Designing a minibinder against the toxin RelE

The target is the addiction module toxin RelE from Actinomycetaceae.

Target sequence: MWIFQFHETGCKAVFKKFAPQQALLEDAITHALNAQLETDFVKTKLASRRTFEGLKVYECRVNTGKLPALRVAFTVRDRTVTVVYLSNHIQKSDFTHEIEAFLK

Starting binder sequence: NDQQLERMTPEQLRQHFMQRYRRAKQQGVRYADDDEDYYGQGQQQQQQAAYGAAPPEERALNYEARLELYVPVMLARRAALLEARRRRQQQ

Co-folded model of the target and the binder:
């Protein structure tokens, strides 16, 4: 069983922007990350060369059906997946700039 | 090959999953080193198998980073599987 946590600061902007649907977004993100855990991370890549709390940061794109697609940055330690950053800017170059500014 | 895995030390099991991952890459498993950035720049980028892939240096970094993620996850998945088996046998 995997534990999913959402970092307050890194997820705040997206959750505030889509506040009425935050629970739906959390469910969609959790489902997509569970799928990565079950498929050997084939749609996952390194988010940045910078680390978060000493951990490498990974990212994948999450399609949310009727809600906007997101890029999700996350770390894994033990049985916990921590979502450290969310963006609704799905182009990789935009996301890379955002996450590297956040991890600074 | 569950019986062999059950007899491995933690370090042997770690090495087993490292080798499994490396073998899968040698056998052509595709990874998302080319995402929608690859597809968002035009149709020309779809003509070559390696065309939308990240630069070789970046792909090497992604491979090593995924390996570092994969092995602990496989260990945790195996531990959860063995726990579930034990609970079924107690019922």
């Amino acid at each position: 069983m995997w534990i999913f946590q959402f970092h307050e600061t890194g997820c705040k902007a997206v959750f505030k922007k889509f506040a009425p649907q935050q629970a739906l977004l959390e469910d969609a993100i959790t489902h997509a990350l569970n799928a990565q855990l079950e498929t050997d991370f084939v749609k996952t890549k390194l988010a940045s060369r910078r680390t978060f709390e000493g951990l490498k940061v990974y990212e994948c794109r999450v399609n949310t059906g009727k809600l906007p697609a997101l890029r999700v940055a996350f770390t894994v330690r033990d049985r916990t997946v921590t979502v450290v950053y969310l963006s609704n800017h799905i182009q990789k170059s935009d996301f890379t700039h955002e996450i590297e500014a956040f991890l600074k | 090959n569950d019986q062999q895995l059950e007899r491995m030390t933690p370090e042997q099991l770690r090495q087993h999953f490292m080798q499994r991952y490396r073998r899968a890459k040698q056998q052509g498993v595709r990874y998302a080193d080319d995402d929608e950035d690859y597809y968002g720049q035009g149709q020309q980028q779809q003509q070559q198998a390696a065309y939308g892939a990240a630069p070789p240096e970046e792909r090497a970094l992604n491979y090593e980073a995924r390996l570092e993620l994969y092995v602990p996850v496989m260990l945790a998945r195996r531990a959860a599987l063995l726990e579930a088996r034990r609970r079924r046998q107690q019922q």

All structures and binding outcomes here are computed rather than measured, so they may be mistaken.

1. Were the binder to take on Arg66 to Lys, the predicted result would be essentially no change in binding. In the parent, meaning the best design so far, this helix 4 arginine hydrogen-bonds to the backbone of target Thr44. Lysine keeps that bond and also touches target Phe41, bonding to its backbone too. Either long, positive side chain apparently serves as a donor here. The starting design remains the parent.

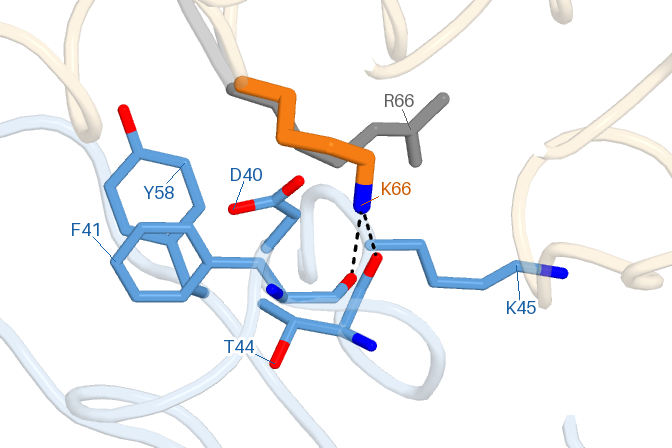
Arg66 to Lys near target Phe41 and Thr44, with the old side chain in gray, the new one in orange and target residues in blue. In every panel, a dashed line is a polar contact in that particular model; the text goes by what most predictions agree on, which may be fewer bonds.

2. With Asn62 to Val, the predicted association with the target deteriorates sharply. Asn62, in helix 4, lies against target Lys45 and hydrogen-bonds to the backbone of target Leu46. The mutant cannot be placed reliably on the target. Valine's side chain makes no hydrogen bonds and its branched shape suits helices less well, so the lost bond, the shape or both may be responsible. Asn62 stays.

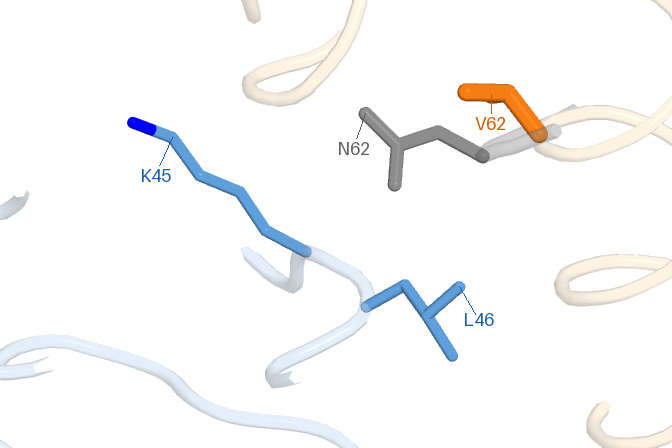
Asn62 to Val beside target Lys45 and Leu46.

3. Expected effect on affinity, Tyr70 to His: negligible. This helix 4 tyrosine rests on target Asp40, and histidine touches both Asp40 and the neighboring Phe41. Elsewhere, binder Arg20 pairs with target Asp40 and binder Glu83 with target Arg79, to no net benefit. A smaller polar ring seems adequate, and the parent is unchanged.

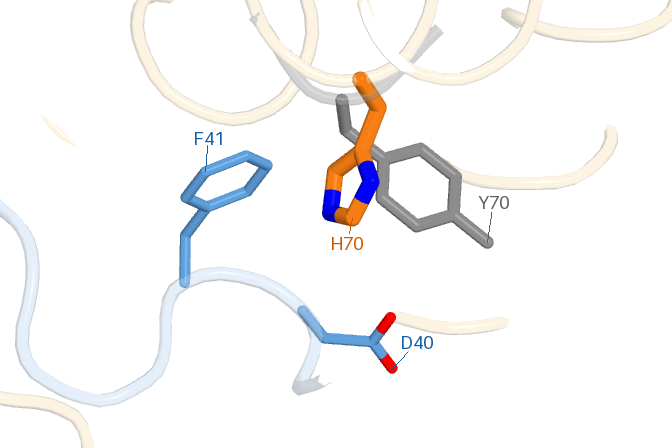
Tyr70 to His beside target Asp40 and Phe41.

4. Here Ala32 to Trp is examined. Modelled binding is largely unaffected by it. Ala32, in a binder loop, touches target Lys43 and shares a backbone-to-backbone hydrogen bond with target Val42. Tryptophan preserves both and spreads over further target residues, including Lys45, Glu59, Arg61 and Arg71. There is room for the ring, but covering this mostly charged surface apparently earns little. Alanine is retained.

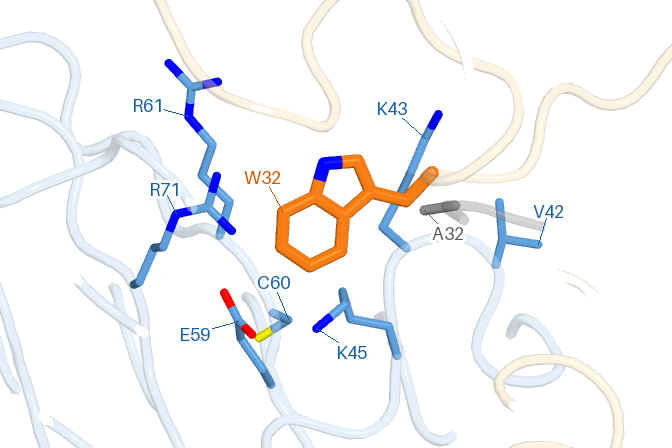
Ala32 to Trp among target Val42, Lys43, Lys45, Glu59, Arg61 and Arg71.

5. Benchmarked against the parent, the mutant with Asp37 to Glu and Leu69 to His ranks far lower for predicted binding. In the parent, loop residue Asp37 hydrogen-bonds to the backbone of target Lys92, while Leu69 in helix 4 nestles against target Phe41, Tyr58 and Val76. No dependable complex emerges for the mutant. A polar histidine plausibly suits that hydrophobic patch poorly, although the longer glutamate could also contribute. Neither is kept.

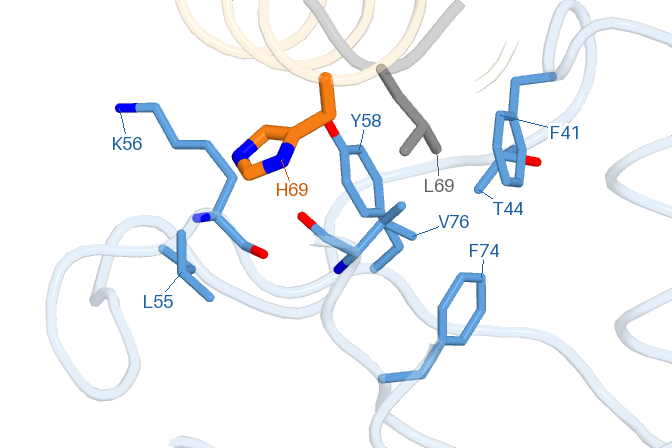
Leu69 to His near target Phe41, Tyr58, Phe74 and Val76.

6. Were the binder to take on Arg77 to Lys, computed binding would stay about the same. From helix 4, both side chains hydrogen-bond to the backbone of target Leu37 and form a salt bridge with target Asp40. A positive group on a flexible chain seems sufficient, and the parent stands.

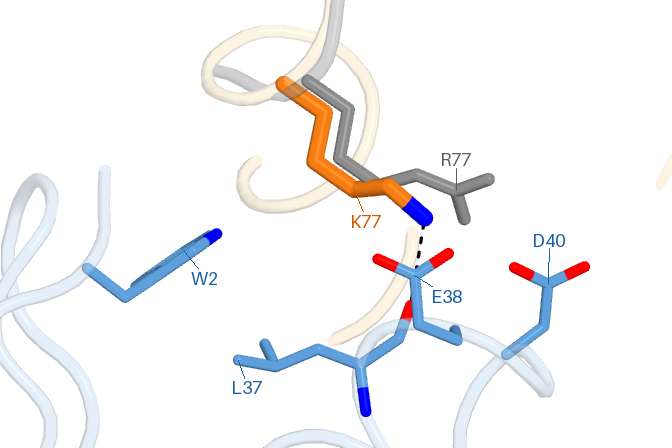
Arg77 to Lys near target Leu37 and Asp40.

7. With Glu68 to Asp, the association seems to improve in the prediction. Glu68, in helix 4, both lies along target Lys56 and forms a salt bridge with it; the shorter aspartate keeps just the bridge. Meanwhile binder Arg20 engages target Asp40, and the backbone of binder Arg30 bonds to target Lys43. Shortening the acid may let the binder settle differently, but both features also appear without benefit in mutant 4, so the explanation is incomplete. This mutant becomes the parent.

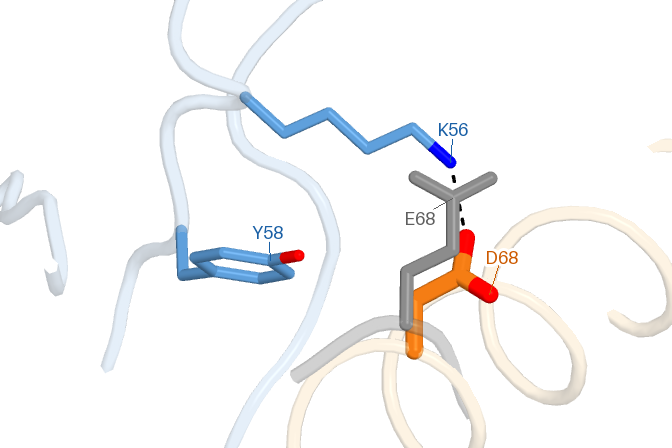
Glu68 to Asp beside target Lys56 and Tyr58.

8. Expected effect on affinity, Phe17 to Tyr with Leu61 to Ile: beneficial. Phe17, in helix 2, only grazes target Asp40, whereas tyrosine rests against it, and a hydroxyl-bearing ring may be the better neighbor for a carboxylate. Position 61, in helix 4, stays peripheral, trading a faint contact with target Arg49 for one with target Leu46. The backbone of binder Ala65 also gains a hydrogen bond to target Tyr58. Credit cannot be divided between the replacements, and both enter the parent.

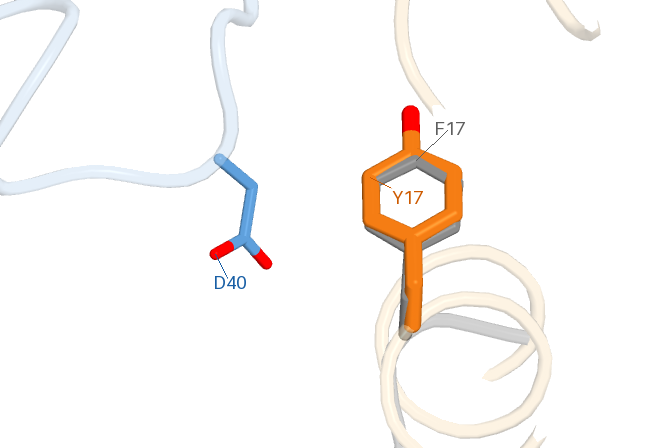
Phe17 to Tyr beside target Asp40.

9. Here Glu6 to Leu, Leu13 to Ile and Glu36 to Asp are examined together. Predicted binding is much the same. Positions 6 and 13, in helices 1 and 2, make no lasting contact with the target. In the loop, Asp36 keeps the glutamate's salt bridges to target Lys45 and Arg71 but no longer touches target Lys92. Either acid seems to suit this basic patch. The parent is retained.

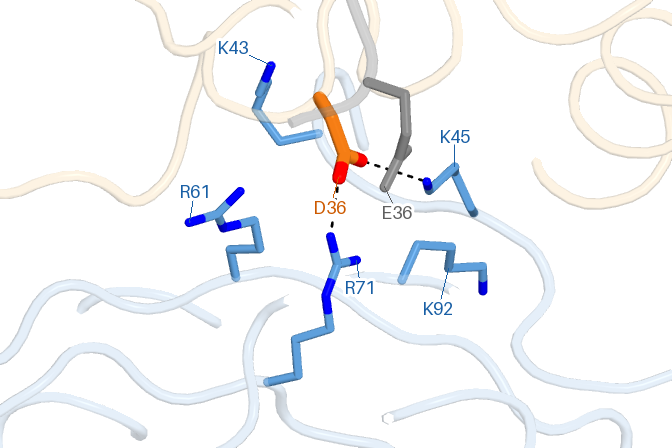
Glu36 to Asp near target Lys45, Arg71 and Lys92.

10. Benchmarked against the parent, the mutant with Glu6 to Leu, Glu11 to Asp and Pro72 to Arg ranks lower for predicted binding. None of the original residues holds a persistent target contact, and only the new Arg72, in helix 4, makes one, bonding to the backbone of target Val76. Binder Arg20 loses target Asp40, while binder Asp37 pairs with target Lys45 and Arg71 but comes close to the like-charged target Glu59. This rearrangement may cost more than the new bonds return. The mutant is dropped.

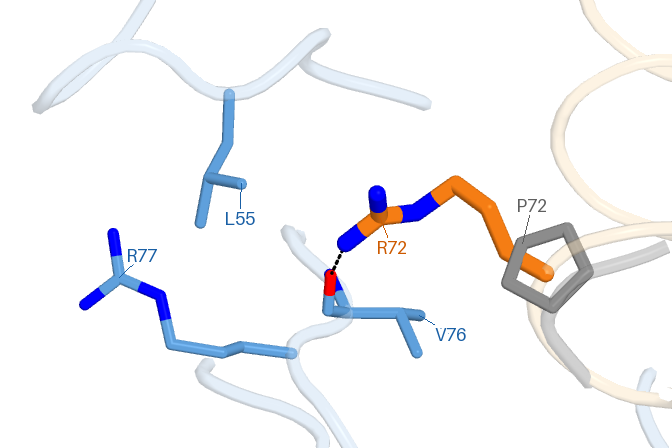
Pro72 to Arg near target Leu55, Val76 and Arg77.

11. Were the binder to take on Pro72 to Arg and Arg78 to Gln, the result would be a predicted loss of binding. Position 78, in helix 4, has no steady hold on the target in either form. Arg72 again bonds to the backbone of target Val76, binder Asp37 again pairs with target Lys45 and Arg71, and binder Arg20 again leaves target Asp40. The repeated pattern suggests that Arg72 shifts the interface in these backgrounds, though it is not tested alone. The parent stays.

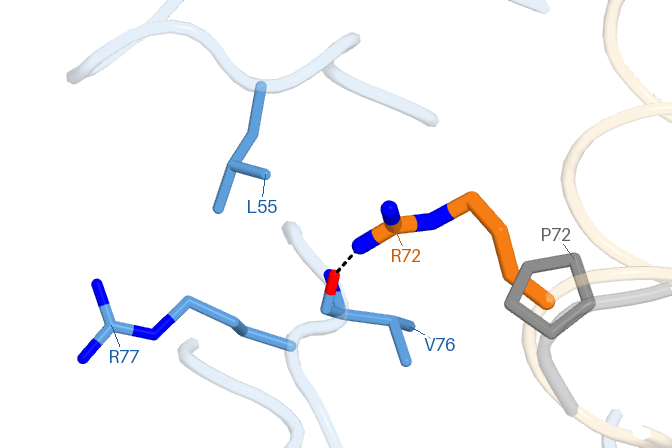
Pro72 to Arg with target Leu55, Val76 and Arg77.

12. With Tyr17 to Val and Ala32 to Lys, the modelled association deteriorates greatly, and no trustworthy placement is found. Valine removes the ring that rests on target Asp40, and lysine puts a positive charge where alanine touches target Lys43 and Lys45. Since tryptophan fits at position 32, repulsion is a likelier problem there than bulk, but either replacement could account for the loss. Both are discarded.

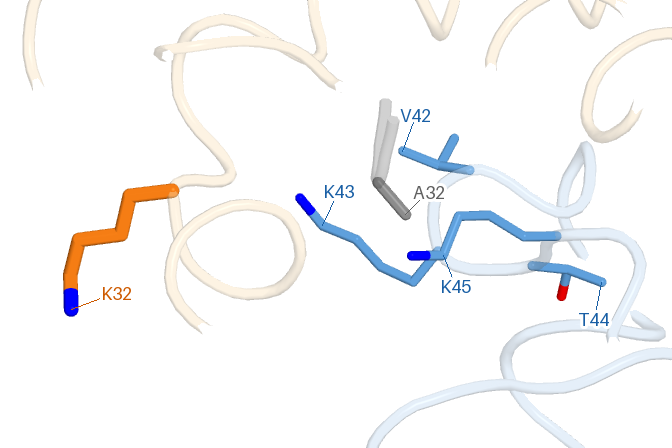
Ala32 to Lys, overlaid on the parent's pose, near target Val42, Lys43 and Lys45.

13. Expected effect on affinity, Leu13 to Ile, Glu36 to Asp and Pro72 to Arg: beneficial. Ile13 makes no steady target contact, and Asp36 keeps the salt bridges to target Lys45 and Arg71 while also lying against Lys45. Arg72 now leans on target Val76 instead of bonding to its backbone, and binder Arg20 keeps target Asp40. Further along helix 4, Ala76 meets target Asp78 and Arg77 bonds to the backbone of target Leu37. Comparison with mutants 9 to 11 suggests that the gain depends on the combination, perhaps because Asp36 steadies the loop while the helix adjusts to losing its proline. All three pass into the new parent.

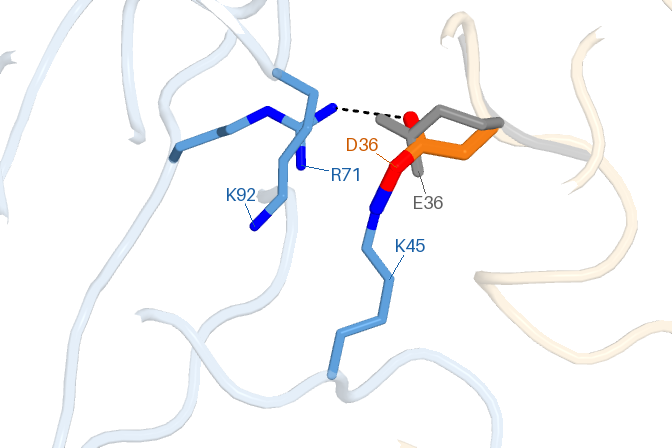
Glu36 to Asp beside target Lys45, Arg71 and Lys92.

14. Here Ala32 to Leu, Glu58 to Gln and Arg66 to Tyr are examined. Predicted binding is greatly diminished by them. Leu32 loses the backbone bond to target Val42 and only brushes target Phe41, while its loop neighbors Arg30 and Tyr31 also lose their target contacts. Tyr66 still bonds to the backbone of target Thr44 but gives up the arginine's packing against target Phe41 and Thr44. Gln58, in helix 4, gains a hydrogen bond to target Arg49. The loop's lost grip probably outweighs that gain, though no single replacement can be blamed. The parent is kept.

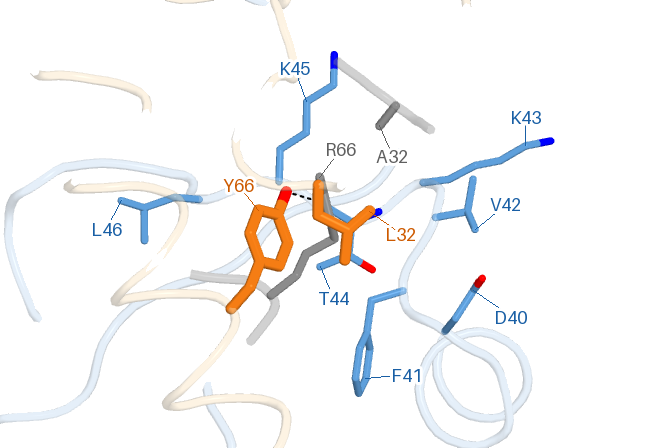
Arg66 to Tyr and Ala32 to Leu along target Phe41, Val42, Lys43 and Thr44.

15. Benchmarked against the parent, the Glu64 to Asp mutant ranks about equally for predicted binding. Neither acid at this helix 4 position maintains contact with the target, which probably explains why length matters so little. Glu64 remains.

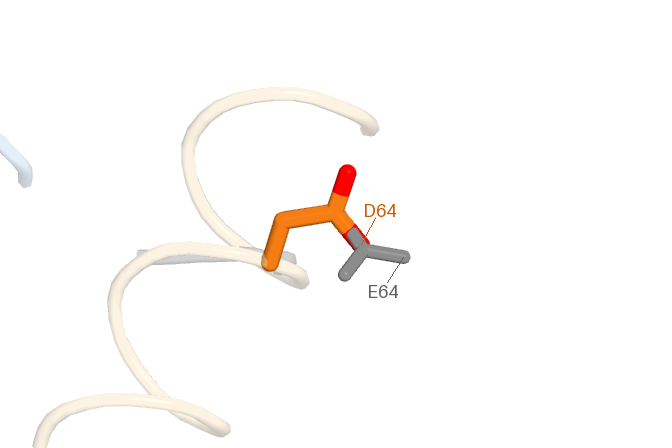
Glu64 to Asp, with no target residue close enough to be drawn.

16. Were the binder to take on Asp33 to Asn, Asp36 to Arg and Leu69 to Glu, the result would be a large predicted loss of binding. The mutant has no reliable bound position. Loop residue Asp33 only skims target Lys45, but Arg36 reverses a charge facing target Lys45 and Arg71, and Glu69 brings an acid to the hydrophobic patch of target Phe41, Tyr58, Phe74 and Val76. Either mismatch could be enough, and none of the three is adopted.

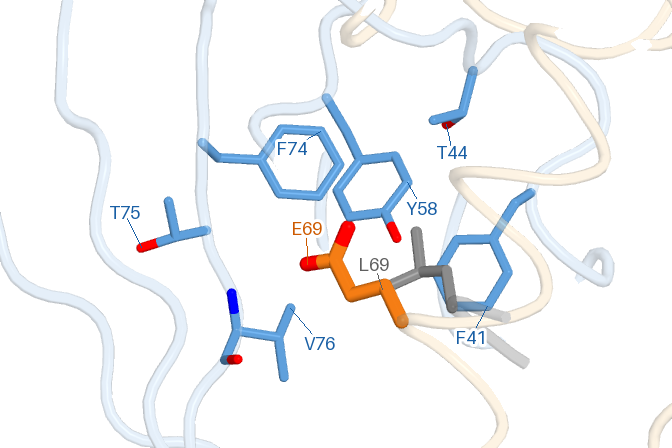
Leu69 to Glu, overlaid on the parent's pose, among target Phe41, Tyr58, Phe74 and Val76.

17. With Leu82 to Tyr, the computed association seems to hold. This site late in helix 4 lies outside the interface with either side chain, so the ring has nothing on the target to engage. The parent is unchanged.

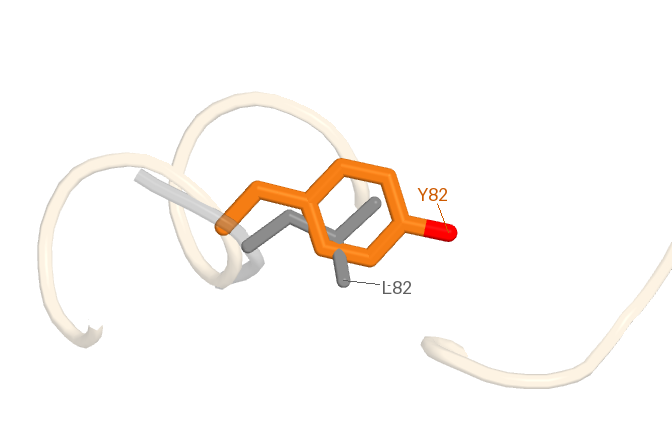
Leu82 to Tyr, with no target residue near enough to show.

18. Expected effect on affinity, Glu11 to Asp, His16 to Gln and Met18 to Glu: little or none. These helix 2 positions make no lasting target contact before or after. Binder Asp36 does lose its salt bridges to target Lys45 and Arg71, so those pairs may not be indispensable. The replacements are not carried forward.

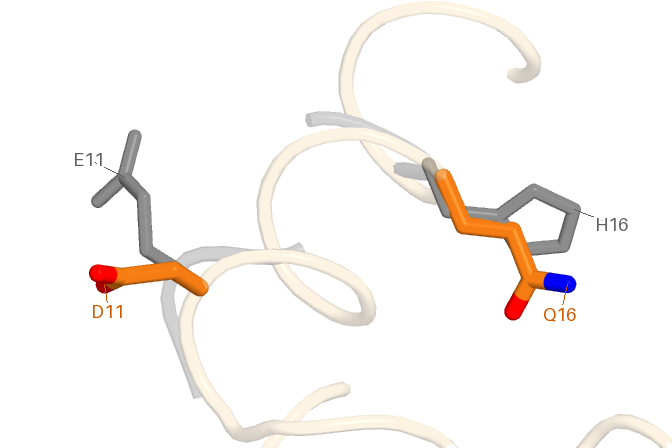
Glu11 to Asp and His16 to Gln, with no target residue close enough to appear.

The best design overall is mutant 13, predicted to bind far better than the start. It carries Leu13 to Ile, Phe17 to Tyr, Glu36 to Asp, Leu61 to Ile, Glu68 to Asp and Pro72 to Arg.

Final binder sequence: NDQQLERMTPEQIRQHYMQRYRRAKQQGVRYADDDDDYYGQGQQQQQQAAYGAAPPEERAINYEARLDLYVRVMLARRAALLEARRRRQQQ

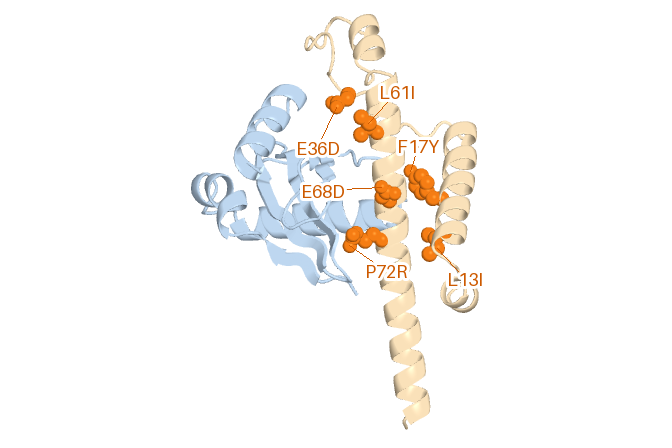
The whole final complex, with the target in pale blue, the binder in pale orange and side chains that differ from the start as orange spheres.

The predictions favor a hydrophobic center on helix 4, with binder Leu69 against target Phe41, Tyr58, Phe74 and Val76, and binder Val73 against target Trp2, Leu37 and Phe41. Around it they favor hydrogen-bond donors for the target's backbone: asparagine at binder position 62, and arginine or lysine at 66 and 77. The binder loop should keep its backbone bond from position 32 to target Val42, for which alanine suffices.

At the rim, the predictions favor complementary charge: a short acid at binder 68 for target Lys56, an acid at binder 36 for target Lys45 and Arg71, and binder Arg20 and Tyr17 around target Asp40. Arginine at binder 72 is favored only in company with Ile13 and Asp36. They disfavor valine at binder 62 and, on evidence from combined replacements only, polar or charged side chains at 69, positive charge at 32 or 36, and changes that pull the loop away from target Val42 and Lys43.